# Reading a nanobody interface with an mRNA interferase

The target is an mRNA interferase from Streptosporangiaceae, or possibly one domain of it.

Target sequence: MRVLQGEIWLTEFGQDVGNERSGRRPVLIISNDNFNDTIPGLTIVAPMTSRSRGWMSHVKVEPAATGLDRVSWIMTEQVRAVSRRRFMTQIGTASKETVAEVTDLMRKLL

Starting nanobody: DVQLQASGGGSVQAGGSLRLSCVASQNVLSNNVAGWYRQVPGSQRERVALILRNGINYAGSVEGRFTISRDNAKNSIYLQMNNLKPEDSAVYYCRAVWDKDYWGQGTQVTVSS

Predicted starting complex, target first:
Amino acid sequence: MRVLQGEIWLTEFGQDVGNERSGRRPVLIISNDNFNDTIPGLTIVAPMTSRSRGWMSHVKVEPAATGLDRVSWIMTEQVRAVSRRRFMTQIGTASKETVAEVTDLMRKLL
Amino acid sequence: DVQLQASGGGSVQAGGSLRLSCVASQNVLSNNVAGWYRQVPGSQRERVALILRNGINYAGSVEGRFTISRDNAKNSIYLQMNNLKPEDSAVYYCRAVWDKDYWGQGTQVTVSS
């Protein structure tokens, strides 16, 4: 399964011991296309939420910018690698400009 | 710079049909995510139909009545709107996703009872 940077996928998070691991969640693909094409099975993502929490590490995105149904927040502090087999369907996409905002914010956290 | 031109709006009676067109000044509609949104005053733009790399997403309220299509040779996308209802009345905007988001100027659709 091929995925591209900036795509937004509905992703199945499996069994969880934590609070937000159950069920299906949108994720933004943040790893670049070369990584996604060359590293087998894994992709680096930022999960998204529809709940506003006011955290400085969250990037707010309007439905028009993503193709999702609601305002969303990209949670840069929750960046993670996920197995590509967890991706269910593409539900949206973000522009390169939006991806750059996310990655710039992540750099400020490191 | 990329410009998107939306056309084909107008006034129709409920149950009628319209076909919207969007043409781009550059080749941004043929290989990129592109689609249609609509907006009524006081609301946010909502997705109507979006061509993604892996498929087409329709808003539930239009599924089965509206069909999005793309013509790569004409650098255009279209929205065939059938069985129109008064609640479909809105300004319709086309969108293309490339280095940033590009939007057309909008075309008004008005459906009367």
């Amino acid at each position: 399964m091929r995925v591209l940077q900036g795509e937004i996928w509905l992703t199945e998070f499996g069994q969880d011991v934590g609070n937000e691991r159950s069920g299906r969640r949108p994720v933004l693909i943040i790893s670049n296309d070369n990584f996604n094409d060359t590293i087998p099975g894994l992709t680096i993502v930022a999960p998204m939420t529809s709940r506003s929490r006011g955290w400085m590490s969250h990037v707010k995105v309007e439905p028009a910018a993503t193709g999702l149904d609601r305002v969303s927040w990209i949670m840069t502090e929750q960046v993670r690698a996920v197995s590509r087999r967890r991706f269910m369907t593409q539900i949206g996409t973000a522009s390169k400009e939006t991806v750059a905002e996310v990655t710039d914010l992540m750099r400020k956290l490191l | 710079d990329v410009q998107l031109q939306a056309s084909g709006g107008g006034s129709v009676q409920a149950g009628g049909s319209l076909r919207l067109s969007c043409v781009a000044s550059q080749n941004v509609l043929s290989n990129n995510v592109a689609g249609w949104y609509r907006q009524v005053p006081g609301s946010q733009r909502e997705r109507v139909a979006l061509i993604l790399r892996n498929g087409i997403n329709y808003a539930g309220s239009v599924e089965g009545r509206f069909t999005i299509s793309r013509d790569n040779a004409k650098n255009s996308i279209y929205l065939q709107m059938n069985n129109l209802k008064p609640e479909d009345s809105a300004v319709y905007y086309c969108r293309a996703v490339w280095d940033k988001d590009y939007w057309g100027q909008g075309t008004q659709v008005t459906v009367s009872s």

Both the structures and the binding outcomes here come from computation, not experiment. Numbering runs sequentially along each chain, without an antibody scheme.

The starting nanobody rests CDR2 against the target's strands: binder L52 lies on Q90, I91 and G92, N54 meets W9, and R53 pairs with E7. Binder V33, in CDR1, touches T93. CDR3 reaches the target's helical A64, A65, K96 and E97, while framework R47 pairs with target D69.

Each mutant changes the nanobody and is compared with the baseline, the best design so far.

## 1. N54→T

What does threonine do at this CDR2 position?

Prediction: The mutant ranks far higher and becomes the baseline. Asparagine leans on target W9. Threonine keeps that contact, packs against Q90 and hydrogen-bonds to it through both backbone and side chain. Its short, branched shape probably places the hydroxyl well.

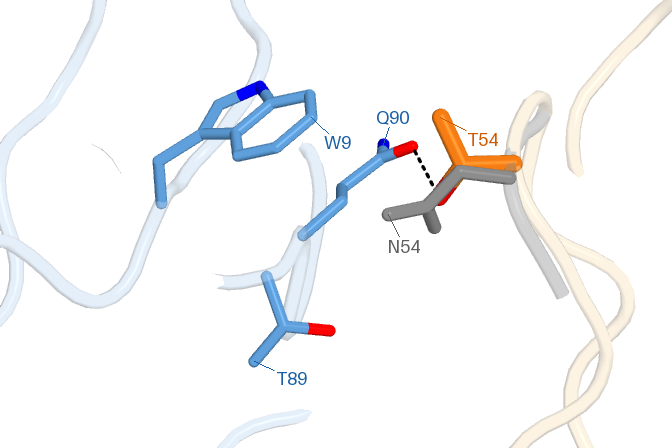
N54→T near target W9, T89 and Q90, with the old side chain gray, the new one orange and target residues blue. In every panel, a dashed line is a polar contact in that particular model; only those that persist from model to model count as bonds in the text.

## 2. L52→F and N57→F

How do paired phenylalanines fare in CDR2?

Prediction: They rank far lower. F52 covers target Q90, I91 and G92 as leucine does, but F57 gives up asparagine's faint touch on Q90 and I91. Binder T54 stops packing on Q90, and CDR3 loses contacts with target K96 and E97. This mutant alone cannot separate the mutations' effects.

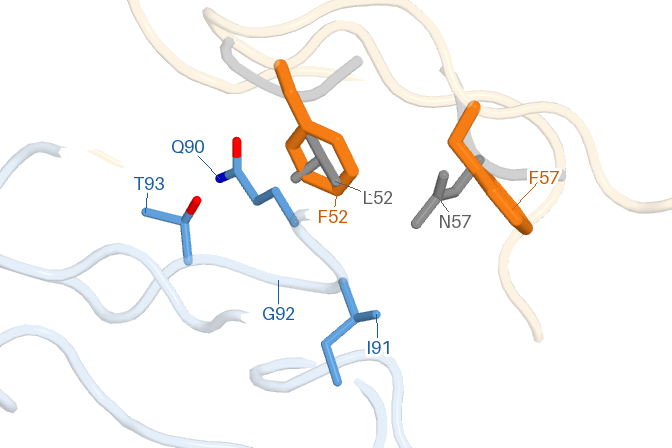
L52→F and N57→F beside target Q90 through T93.

## 3. L52→Y

What happens with tyrosine at position 52?

Prediction: It is expected to hurt greatly. Leucine lies along target Q90 through G92, whereas this mutant finds no reliable binding arrangement. The ring may be too bulky for that stretch of strand.

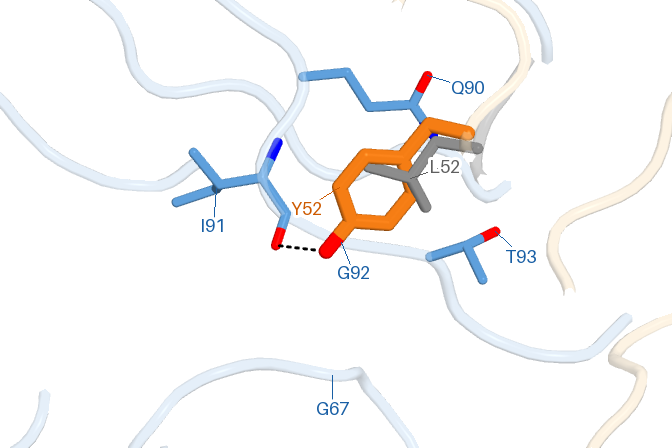
L52→Y with target G67 and Q90 through T93.

## 4. L52→F

How does this phenylalanine behave by itself?

Prediction: The mutant ranks far lower, so this mutation alone suffices for a large loss. The ring touches the same target residues as leucine, but binder T54 again stops packing on Q90. Extra bulk plausibly disturbs the neighboring fit.

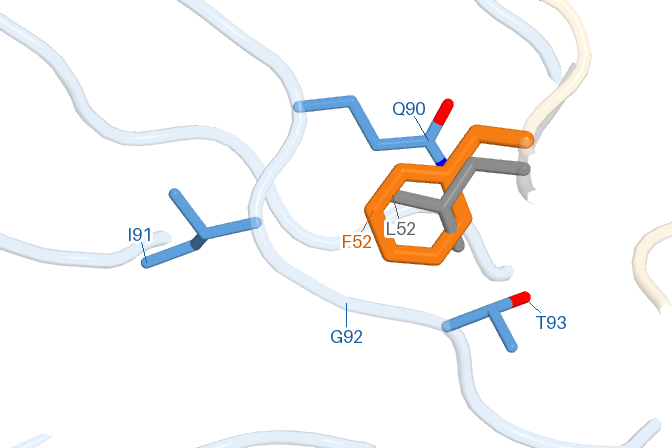
L52→F against target Q90 through T93.

## 5. N57→Q

What follows from lengthening this CDR2 amide?

Prediction: A much lower rank. Asparagine only grazes target Q90 and I91, while glutamine hydrogen-bonds to the Q90 backbone. However, binder R47 loses its salt bridge with target D69, suggesting that the new bond comes at a cost elsewhere.

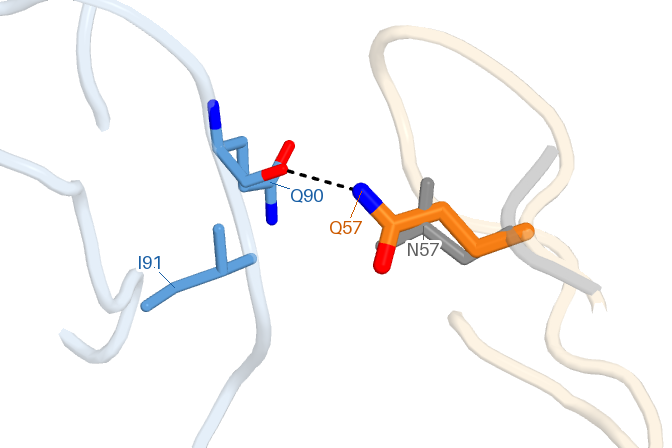
N57→Q near target Q90 and I91.

## 6. R53→F

What if an aromatic ring replaces CDR2's arginine?

Prediction: It ranks far lower, with no dependable placement on the target. Arginine forms a salt bridge with target E7, hydrogen-bonds to the R2 backbone and rests on L4. Phenylalanine can supply neither polar interaction, which likely explains the loss.

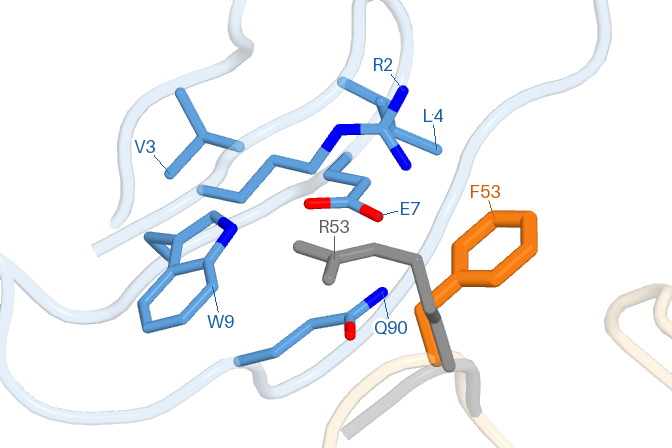
R53→F overlaid on the baseline's pose, near target R2, L4 and E7.

## 7. L52→M

How does a flexible hydrophobic side chain compare with leucine?

Prediction: Methionine ranks lower, though less severely than the rings. It still covers target Q90 through G92. Binder R95 gains a hydrogen bond to the target's T93 backbone, while D99 loses its backbone bond with K96. Leucine's shape may simply fit better.

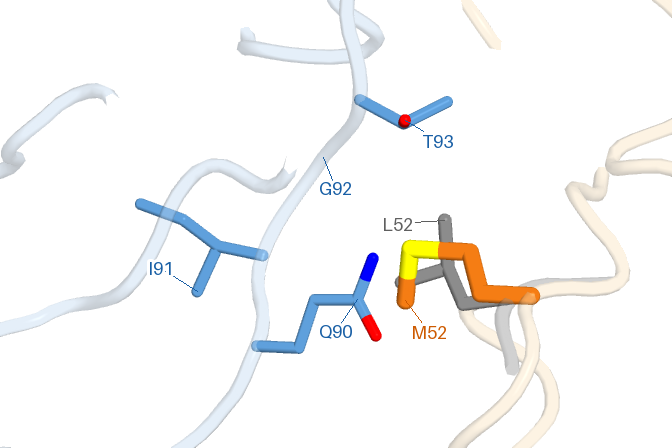
L52→M alongside target Q90 through T93.

## 8. R53→Y and T54→D

What comes of changing these CDR2 neighbors together?

Prediction: The pair is expected to hurt badly, and the complex cannot be modeled with confidence. Tyrosine cannot reproduce arginine's salt bridge with target E7, and aspartate replaces threonine's fit against W9 and Q90 with a negative charge. Either could contribute.

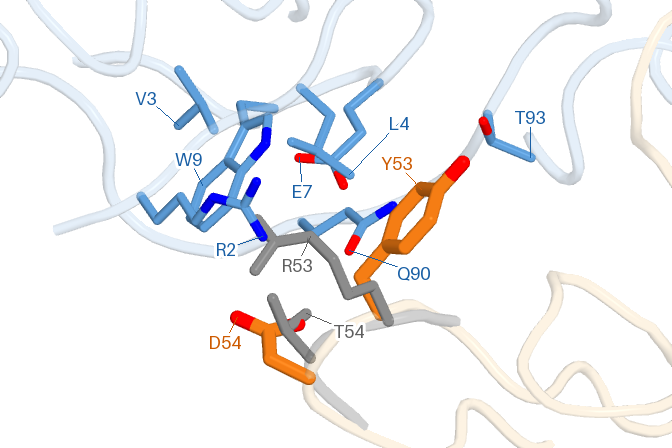
R53→Y and T54→D overlaid on the baseline's pose, near target E7, W9 and Q90.

## 9. V33→S

What does serine change in CDR1?

Prediction: It ranks higher and joins T54 in the baseline. Valine only packs on target T93; serine also hydrogen-bonds to it. Binder R95 gains a bond to the T93 backbone, while Y37 leaves target A64. An unbranched side chain may settle more easily here, though the cause is uncertain.

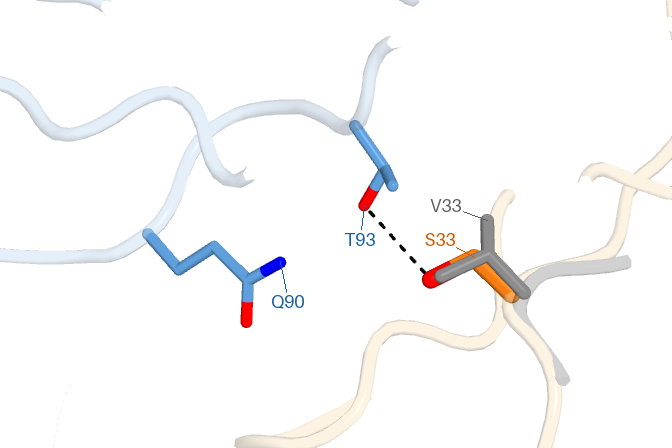
V33→S beside target Q90 and T93.

## 10. S33→L and K100→R

How do larger residues fare in CDR1 and CDR3?

Prediction: Together they rank lower. L33 touches target G92 and T93 but lacks serine's hydrogen bond. R100 merely brushes S95 and E97, whereas lysine packs on E97. Binder R47 and R95 also lose bonds to the backbones of G67 and T93, respectively. Neither mutation can be singled out.

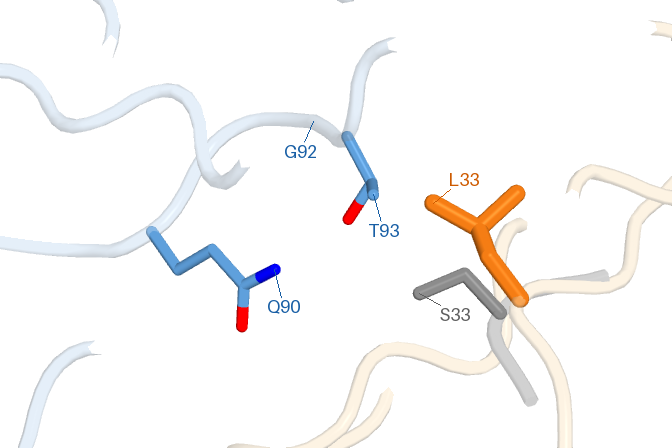
S33→L near target Q90, G92 and T93.

## 11. R53→F

What does this mutation do with S33 present?

Prediction: Again it ranks far lower and yields no trustworthy complex. Serine in CDR1 apparently cannot make up for arginine's links to target R2, L4 and E7.

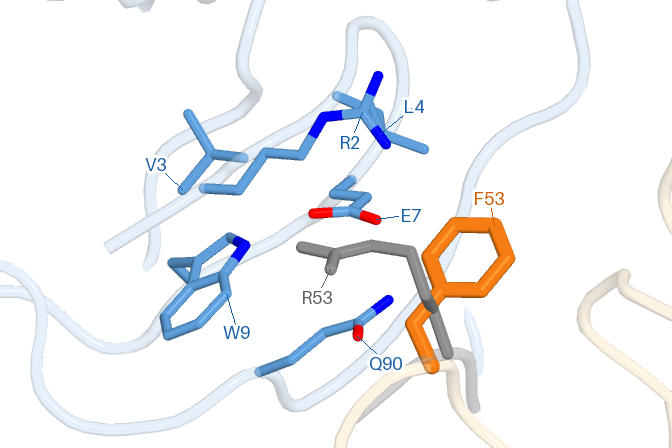
R53→F superimposed on the baseline's pose, beside target R2, L4 and E7.

## 12. T54→I

What if position 54 stays branched but becomes nonpolar?

Prediction: This is expected to hurt. Isoleucine keeps the contact with target W9 and the backbone bond to Q90, but loses threonine's packing and side-chain hydrogen bond there. Branching alone seems insufficient without the hydroxyl.

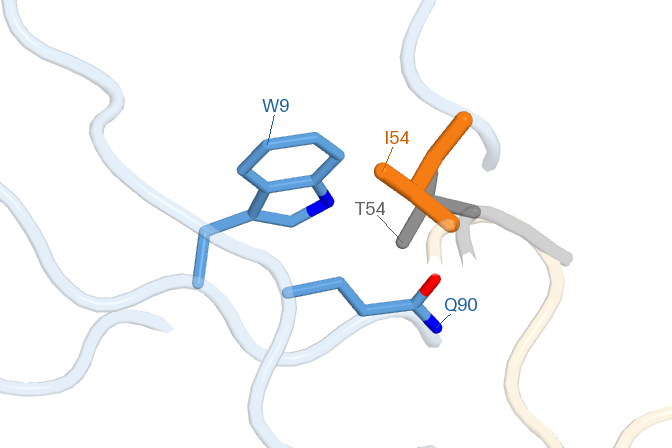
T54→I next to target W9 and Q90.

## 13. L52→S and R53→F

How does a small residue pair with a ring in CDR2?

Prediction: The mutant ranks far lower, and its position on the target is uncertain. It gives up the leucine covering target Q90 through G92 and the arginine paired with E7. Because R53→F alone is so costly, serine's own effect remains unknown.

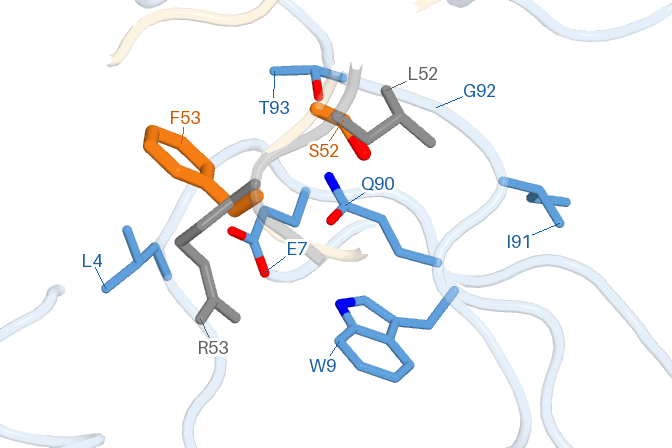
L52→S and R53→F overlaid on the baseline's pose, near target E7 and Q90 through T93.

## 14. R95→K and W98→D

What do lysine and aspartate bring to CDR3?

Prediction: They are expected to help, and both enter the baseline. K95 keeps arginine's hydrogen bond to the target's A64 backbone but drops its contacts with A65 and T93. D98 retains tryptophan's backbone bond with K96, and binder Y37 returns to A64. Aspartate's charge might complement K96, but the contacts do not explain the gain, and neither mutation is tested alone.

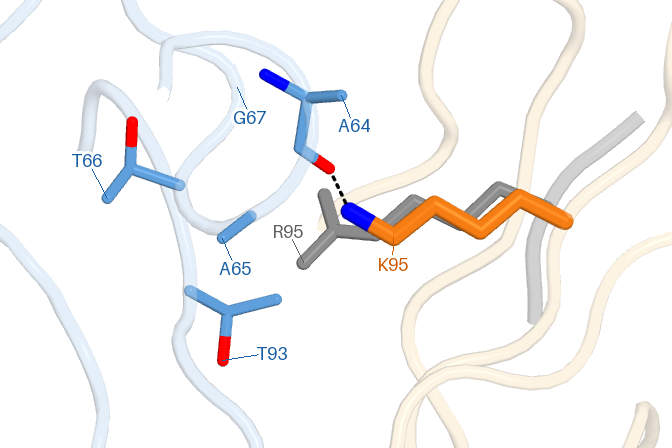
R95→K with target A64 through G67 and T93.

## 15. D99→E

What does a longer acidic residue do in CDR3?

Prediction: The rank is about the same, so D99 stays. Glutamate preserves the backbone bond with target E97, and adds packing and a salt bridge with K96, which binder D98 now also pairs with. Such charge pairs may gain little over interacting with water.

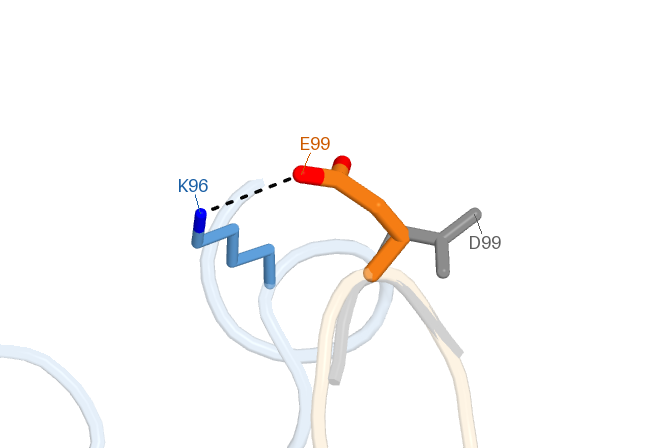
D99→E beside target K96.

## 16. S33→P

How does proline compare with serine in CDR1?

Prediction: They rank about level, and serine stays. In this baseline S33 only packs on target T93, as proline does, so a hydroxyl appears dispensable. Binder L52 gains contact with T93, while L50 leaves target G67.

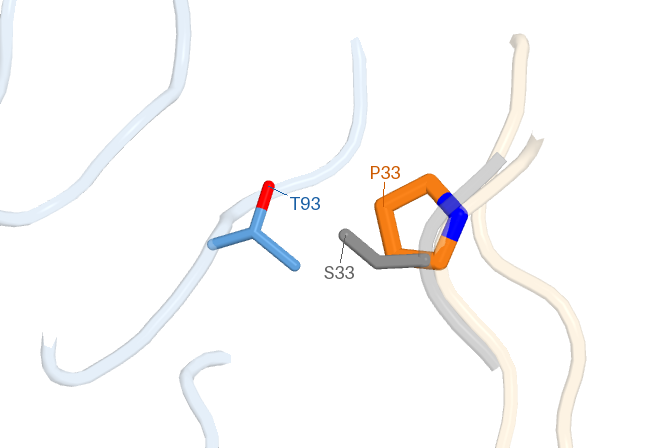
S33→P against target T93.

## What the predictions favor

The best design is mutant 14, carrying V33→S, N54→T, R95→K and W98→D. It ranks far higher than the start, and its interface is modeled with confidence.

Final nanobody: DVQLQASGGGSVQAGGSLRLSCVASQNVLSNNSAGWYRQVPGSQRERVALILRTGINYAGSVEGRFTISRDNAKNSIYLQMNNLKPEDSAVYYCKAVDDKDYWGQGTQVTVSS

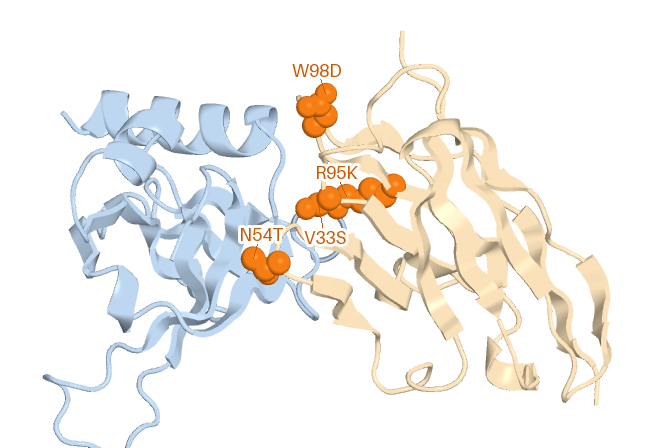
The final complex, with the target pale blue, the nanobody pale orange and side chains that differ from the start as orange spheres.

The predictions place the greatest demands on CDR2. They favor leucine at binder position 52 over target Q90 through G92, positively charged arginine at 53 facing E7, and threonine's compact shape and hydroxyl at 54 against W9 and Q90. Binder position 33 suits serine or proline beside target T93.

In CDR3, K95 and D98 are favored as a pair, with backbone bonds joining binder 98 and 99 to target K96 and E97. Either acidic residue serves at 99. Framework R47 supports the interface by pairing with target D69.

The predictions argue against aromatic rings at binder 52 or 53, methionine at 52, isoleucine at 54 and glutamine at 57. An added hydrogen bond or salt bridge does not by itself promise a higher rank.